Side-chain swaps in a minibinder against a TetR family regulator

The target was a TetR family transcriptional regulator from Bacillota.

Target sequence: MTQRKTETKTYLKAALTALLVEKHFEDITVSDLTQKAGINRGTFYLHYKDKFDMMNQLKNETLDDLYCLLNQTAIYTDTRAVLIQTLSYLLSHREFVTALATTSYLNFPQLIKDFCYQFLTTIEEFQTIVVNQYHIPYPYALEVYLASIESIITYWINNGYQESPQDVTDIILKTVALDSLPS

Starting binder sequence: SLLEREIKRLARKYKRIYEENGGKDFFELFREFKKELSEFIEEKGLKPLRGAQIAKYFHKYVLQ

The two are predicted to dock like this:
Amino acid sequence: MTQRKTETKTYLKAALTALLVEKHFEDITVSDLTQKAGINRGTFYLHYKDKFDMMNQLKNETLDDLYCLLNQTAIYTDTRAVLIQTLSYLLSHREFVTALATTSYLNFPQLIKDFCYQFLTTIEEFQTIVVNQYHIPYPYALEVYLASIESIITYWINNGYQESPQDVTDIILKTVALDSLPS
Amino acid sequence: SLLEREIKRLARKYKRIYEENGGKDFFELFREFKKELSEFIEEKGLKPLRGAQIAKYFHKYVLQ
Repeated sequence: MTQRKTETKTYLKAALTALLVEKHFEDITVSDLTQKAGINRGTFYLHYKDKFDMMNQLKNETLDDLYCLLNQTAIYTDTRAVLIQTLSYLLSHREFVTALATTSYLNFPQLIKDFCYQFLTTIEEFQTIVVNQYHIPYPYALEVYLASIESIITYWINNGYQESPQDVTDIILKTVALDSLPS
Repeated sequence: SLLEREIKRLARKYKRIYEENGGKDFFELFREFKKELSEFIEEKGLKPLRGAQIAKYFHKYVLQ
């Protein structure tokens, strides 16, 4: 059961990814998905209520994988390594990640900012670090800090993953001064 | 605390699965751990945990 469920979800994820290259999410039907995945409609409904539920669950699985990479001890002692792992994950799943990033149904920039915020909150005194970076009130400083990271990642994705995860990590660290975390 | 005891109970369950699978399906295991823990939190009316906090517990109690 668990193995067959995993295979079905894999086929449906691949079908959604392929269809999003061809047309907008709004125009994709459950029939399109099941035909492309080689499964019947009943099998689809065993896993998902509808296509929106499917997209949300697949999006949340991607986010959960990214959170799973967040080892708080490693973040504090080797932020560069954790960032490289995160970006390497995005690259290795680039077909679906690109589909998420280009789907107008999802607010992908906000998803990236939310993830970056949770990463940042694992760092002690992050509010002080963020304020000291820009010397403006915390809500505005935080927004600029998160938007800077999100903008770099989104550009990398939308420009076809041209630079290595290592190179993009270095660009992020220079831009937001994360390499100067307190010890 | 009630939450900490449940985290450790779930961690023992998922640590056994992790070891039986030879350390495979790391991401899937985390998703299941997170799902079950989140359901307990909601059932008991506790404050929701953030994804990063759940990951901290997973690394500390399941993978260690």

Every structure and every effect on binding described here was predicted by computer, not measured.

The first mutant combined A to F at position 55 with H to Y at position 59, and was predicted to weaken binding greatly. Both positions lay in the binder's third helix. H59 had donated a hydrogen bond to the backbone of the target's C68 and rested against N71, while A55 had only grazed the target's Y67, C68 and L70. The mutant could not be placed reliably on the target. Larger rings may have crowded this close approach, though either swap could have been responsible.

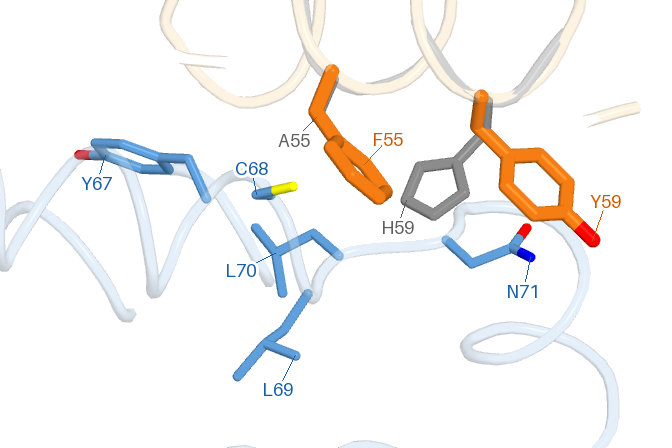
A to F at 55 and H to Y at 59, overlaid on the earlier pose, with old side chains gray, new ones orange and target residues Y67, C68, L69, L70 and N71 blue. These views use one predicted model apiece and draw its polar contacts as dashes; the discussion ignores those that don't recur across predictions.

With R to K at position 31, predicted binding deteriorated sharply relative to the starting design. From the second helix, R31 had lain against the target's E61 and formed a salt bridge with D65. Lysine kept the positive charge, yet no dependable binding arrangement emerged. Charge alone was apparently insufficient, and these acidic residues may require the longer reach and broad hydrogen-bonding group of arginine.

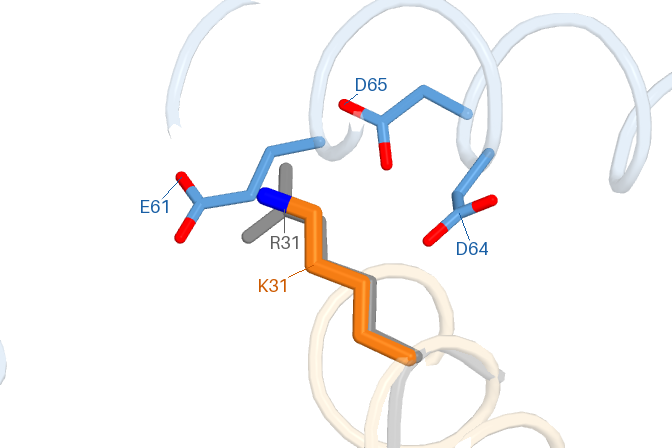
R to K at 31, overlaid on the earlier pose beside target residues E61, D64 and D65.

The mutant with Y to D at position 57 and H to E at position 59 probably bound far worse, according to the prediction. The binder's Y57, in the third helix, had made no consistent contact with the target, whereas H59 had engaged the target's C68 and N71. Glutamate cannot ordinarily donate a hydrogen bond as histidine does, and added negative charge may suit an acidic surface poorly. The mutant's placement was too uncertain to check either idea.

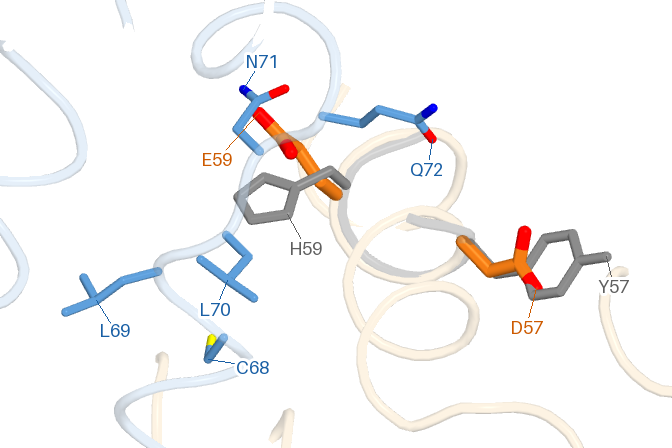
Y to D at 57 and H to E at 59, overlaid on the earlier pose near target residues C68 through Q72.

Changing R to V at position 31 and A to T at position 55 amounted to a large loss in computed binding, and left the complex ill defined. Valine is short and uncharged, so it could not have reproduced the salt bridge to the target's D65. Threonine added a branched side chain, less suited to a helix than alanine, near the target's Y67, C68 and L70, but its share of the loss was unknown.

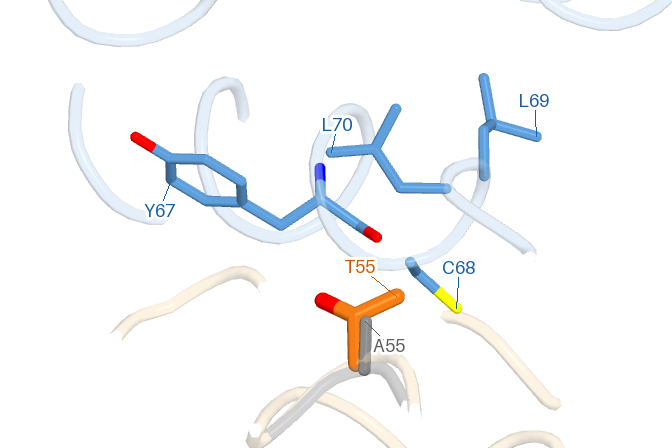
A to T at 55, overlaid on the earlier pose beside target residues Y67, C68, L69 and L70.

In modelled binding, the mutant carrying R to E at position 31 and A to F at position 55 was severely impaired. It had no clear position on the target. Glutamate put a negative charge where arginine had met the target's E61 and D65, making repulsion a plausible cause. Because even lysine had fared badly at position 31, the result said little about F55.

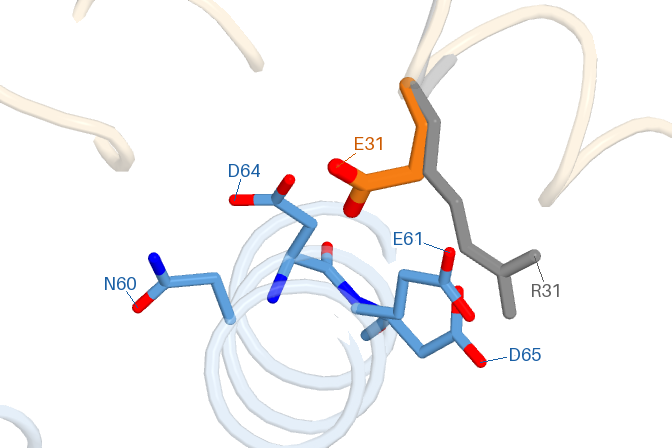
R to E at 31, overlaid on the earlier pose beside target residues N60, E61, D64 and D65.

Swapping F to W at position 27 and G to R at position 51 was predicted to weaken binding greatly. F27, in the second helix, had nestled among the target's D65, C68, L69 and Y89. G51, in the third helix, had hydrogen-bonded through its backbone to the target's Q118. Tryptophan may have been too bulky for the first site, or arginine may have disturbed the second, but there was no trustworthy complex to distinguish these explanations.

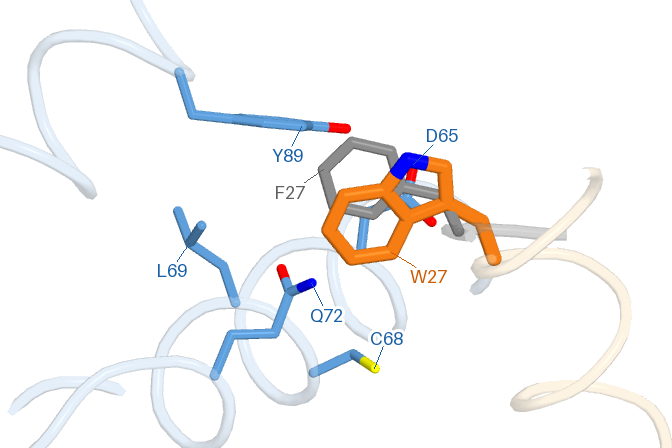
F to W at 27, with target residues D65, C68, L69, Q72 and Y89.

For F to R at position 27 alone, computed binding fell far below that of the starting design, still the best design so far. The mutant found no convincing seat on the target. Phenylalanine had offered a flat, nonpolar face to the target's C68, L69 and Y89. A flexible, charged side chain was presumably a poor substitute, even with the target's acidic D65 nearby.

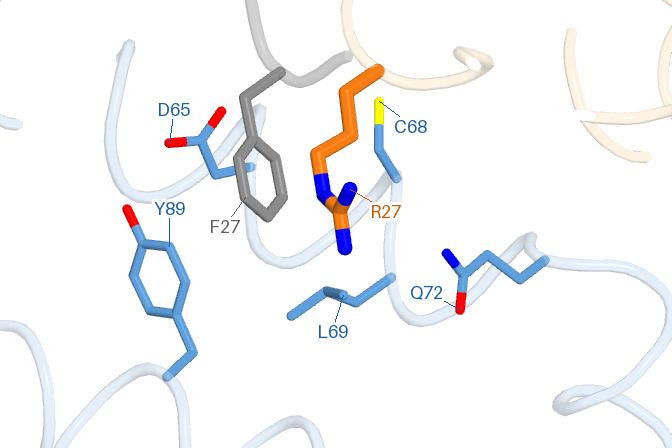
R in place of F at 27, with target residues D65, C68, L69, Q72 and Y89.

The mutant with F to I at position 27 was expected to bind much worse. Isoleucine preserved the nonpolar character of the position, yet the way the binder met the target became uncertain. This suggested that the patch around the target's L69 and Y89 called for the shape and reach of a phenyl ring, which a shorter, branched side chain could not supply.

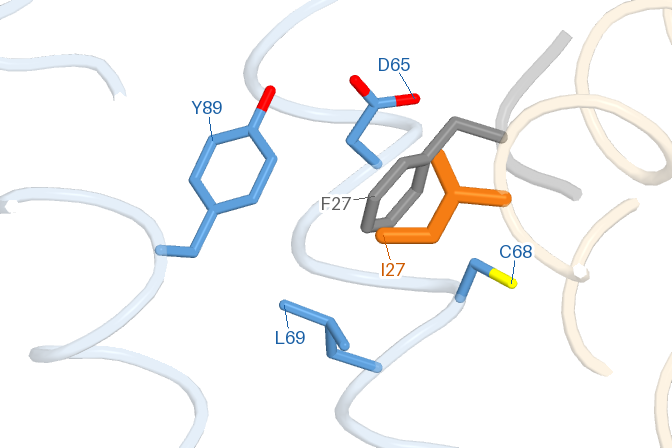
F to I at 27, with target residues D65, C68, L69 and Y89.

Taken together, K to R at position 34 and R to T at position 50 were a predicted gain for binding. In the second helix, R34 lay against the target's D64 and formed a salt bridge with it, as lysine had. The loop residue R50 had brushed the target's Y117 and Q118, and T50 brushed only Q118. Elsewhere, the binder's R31 gained a salt bridge with the target's E61. Better pairing with the acidic patch may explain the gain, although neither swap was tested alone. Both were carried forward in the new best design so far.

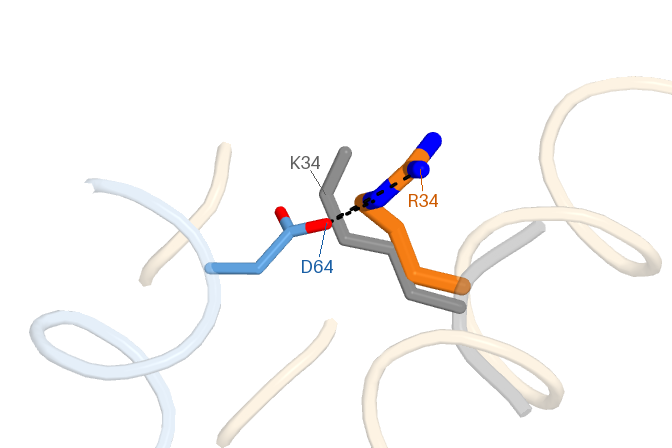
K to R at 34, with target residue D64.

Binding was modelled as improved in the mutant with F to V at position 26. In the best design so far, this second-helix phenylalanine had leaned on the target's C68 and Q72. Valine only skimmed C68, while the binder's R31 gained contact with the target's D64. The smaller side chain may have let the helix settle more favorably against the acidic patch, so that giving up a local contact helped the interface as a whole. V26 joined R34 and T50 in the best design so far.

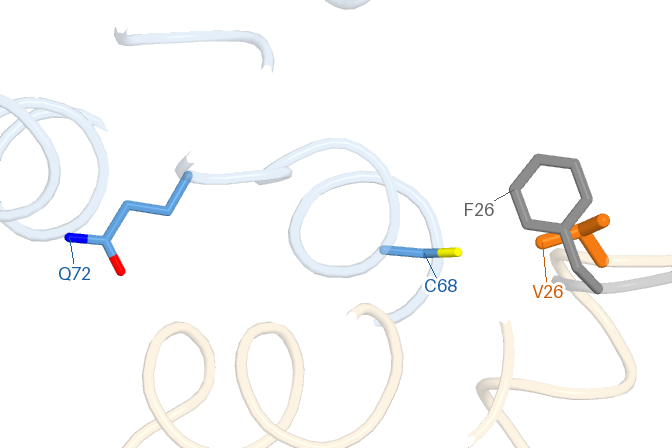
F to V at 26, with target residues C68 and Q72.

The pairing of F to L at position 27 with G to A at position 51 greatly weakened predicted binding, and gave no reliable complex. Leucine, like isoleucine, lacked the ring that had fitted against the target's D65, C68, L69 and Y89. Alanine could in principle have kept the backbone hydrogen bond to the target's Q118, but it allows fewer backbone shapes than glycine. The two effects could not be separated.

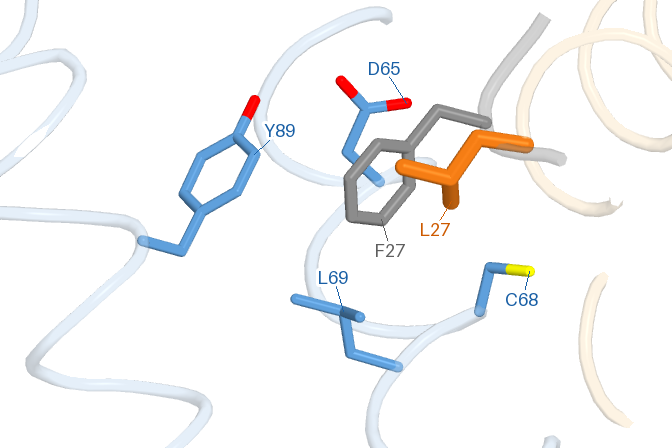
F to L at 27, with target residues D65, C68, L69 and Y89.

With F to P at position 27 and T to N at position 50, modelled binding deteriorated steeply relative to the best design so far. The binder's placement was unresolved. Proline removed the aromatic ring and, lacking a backbone amide hydrogen, may also have distorted the second helix. T50 had made only glancing contact with the target's Q118, and any effect of asparagine was obscured by the accompanying swap.

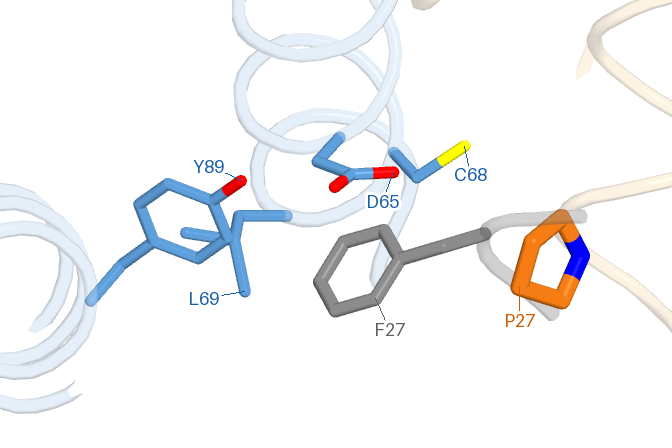
F to P at 27, with target residues D65, C68, L69 and Y89.

The mutant with R to E at position 31 and K to R at position 56 probably bound much worse, as computed. By this stage R31 formed salt bridges with the target's E61 and D65 and also touched D64, whereas K56, in the third helix, scarcely reached the target's Q72. No credible arrangement was found for the mutant. Charge reversal against the acidic patch seemed the likelier cause, in keeping with the other swaps at position 31.

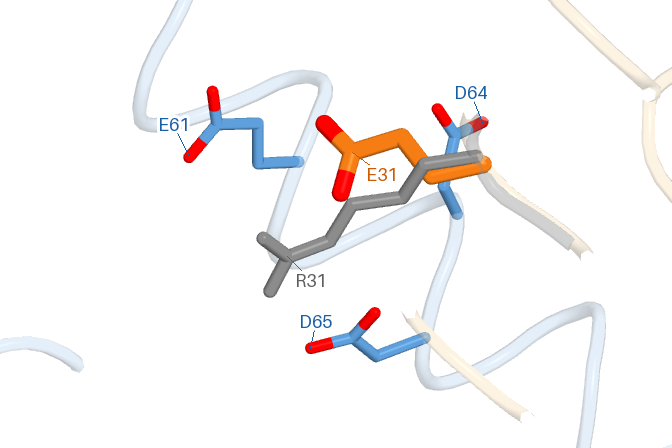
R to E at 31, overlaid on the earlier pose beside target residues E61, D64 and D65.

The swap of F to R at position 27, now made alongside V26, R34 and T50, was again a large predicted loss. Where phenylalanine had held its contacts with the target's D65, C68, L69 and Y89, arginine left no well-defined interface. The gains elsewhere had evidently not made the ring dispensable.

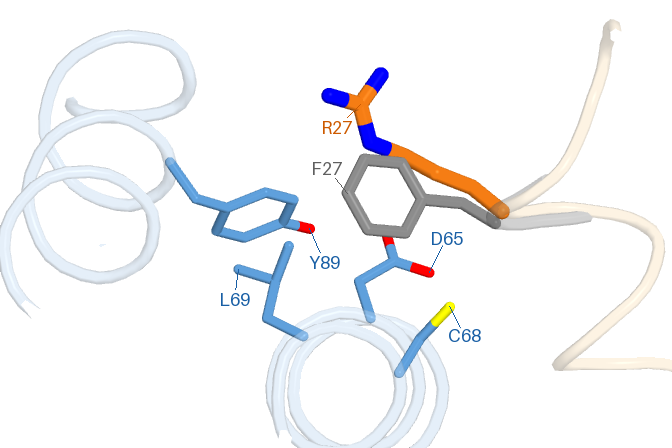
F to R at 27, with target residues D65, C68, L69 and Y89.

In terms of predicted binding, the mutant with T to V at position 50 was heavily impaired. Threonine had only grazed the target's Q118, while valine sat more fully against it, so the contacts did not explain the loss. The two side chains are similar in shape, but valine has a methyl group in place of the hydroxyl. That hydroxyl may have supported the binder's loop or suited its exposure to water.

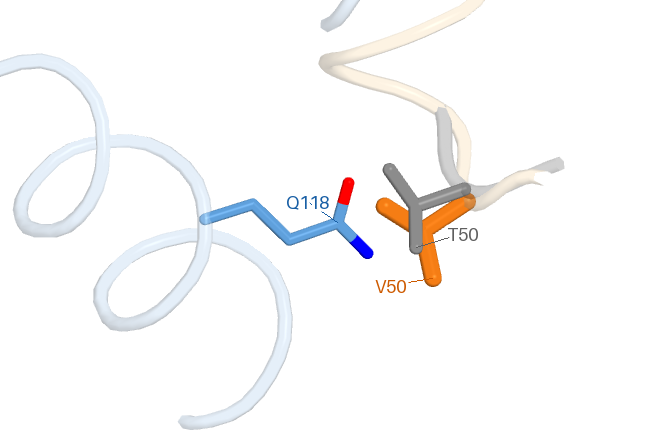
T to V at 50, with target residue Q118.

The best design overall carried F to V at position 26, K to R at position 34 and R to T at position 50. It was predicted to bind far better than the starting design, and its interface was modelled with confidence.

Final binder sequence: SLLEREIKRLARKYKRIYEENGGKDVFELFREFRKELSEFIEEKGLKPLTGAQIAKYFHKYVLQ

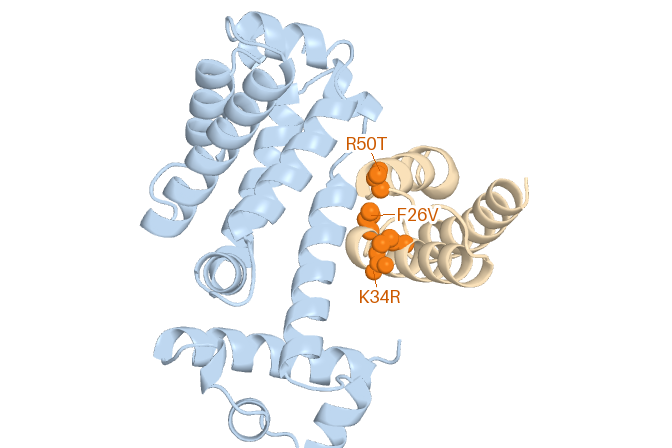
The whole final complex, with the target pale blue, the binder pale orange and the side chains that differ from the start as orange spheres.

Against this target, the predictions favored a second helix presenting both aromatic and positive side chains. Phenylalanine at binder position 27 covered the target's D65, C68, L69 and Y89, and the binder's F30, never varied, lay against the target's D64, Y67 and C68. Arginine at 31 paired with the target's E61 and D65, and arginine at 34, favored jointly with threonine at 50, paired with D64. At 26, the smaller valine was preferred to phenylalanine. The third helix supplied hydrogen bonds, from the backbone of G51 and A52 to the target's Q118 and from H59 to the backbone of the target's C68.

The predictions argued against replacing the binder's F27, even with another nonpolar residue, against replacing R31, even with lysine, and against valine at 50. Swaps at binder positions 51, 55, 56, 57 and 59 appeared only in poorly ranked double mutants, so the case for keeping those residues was more tentative.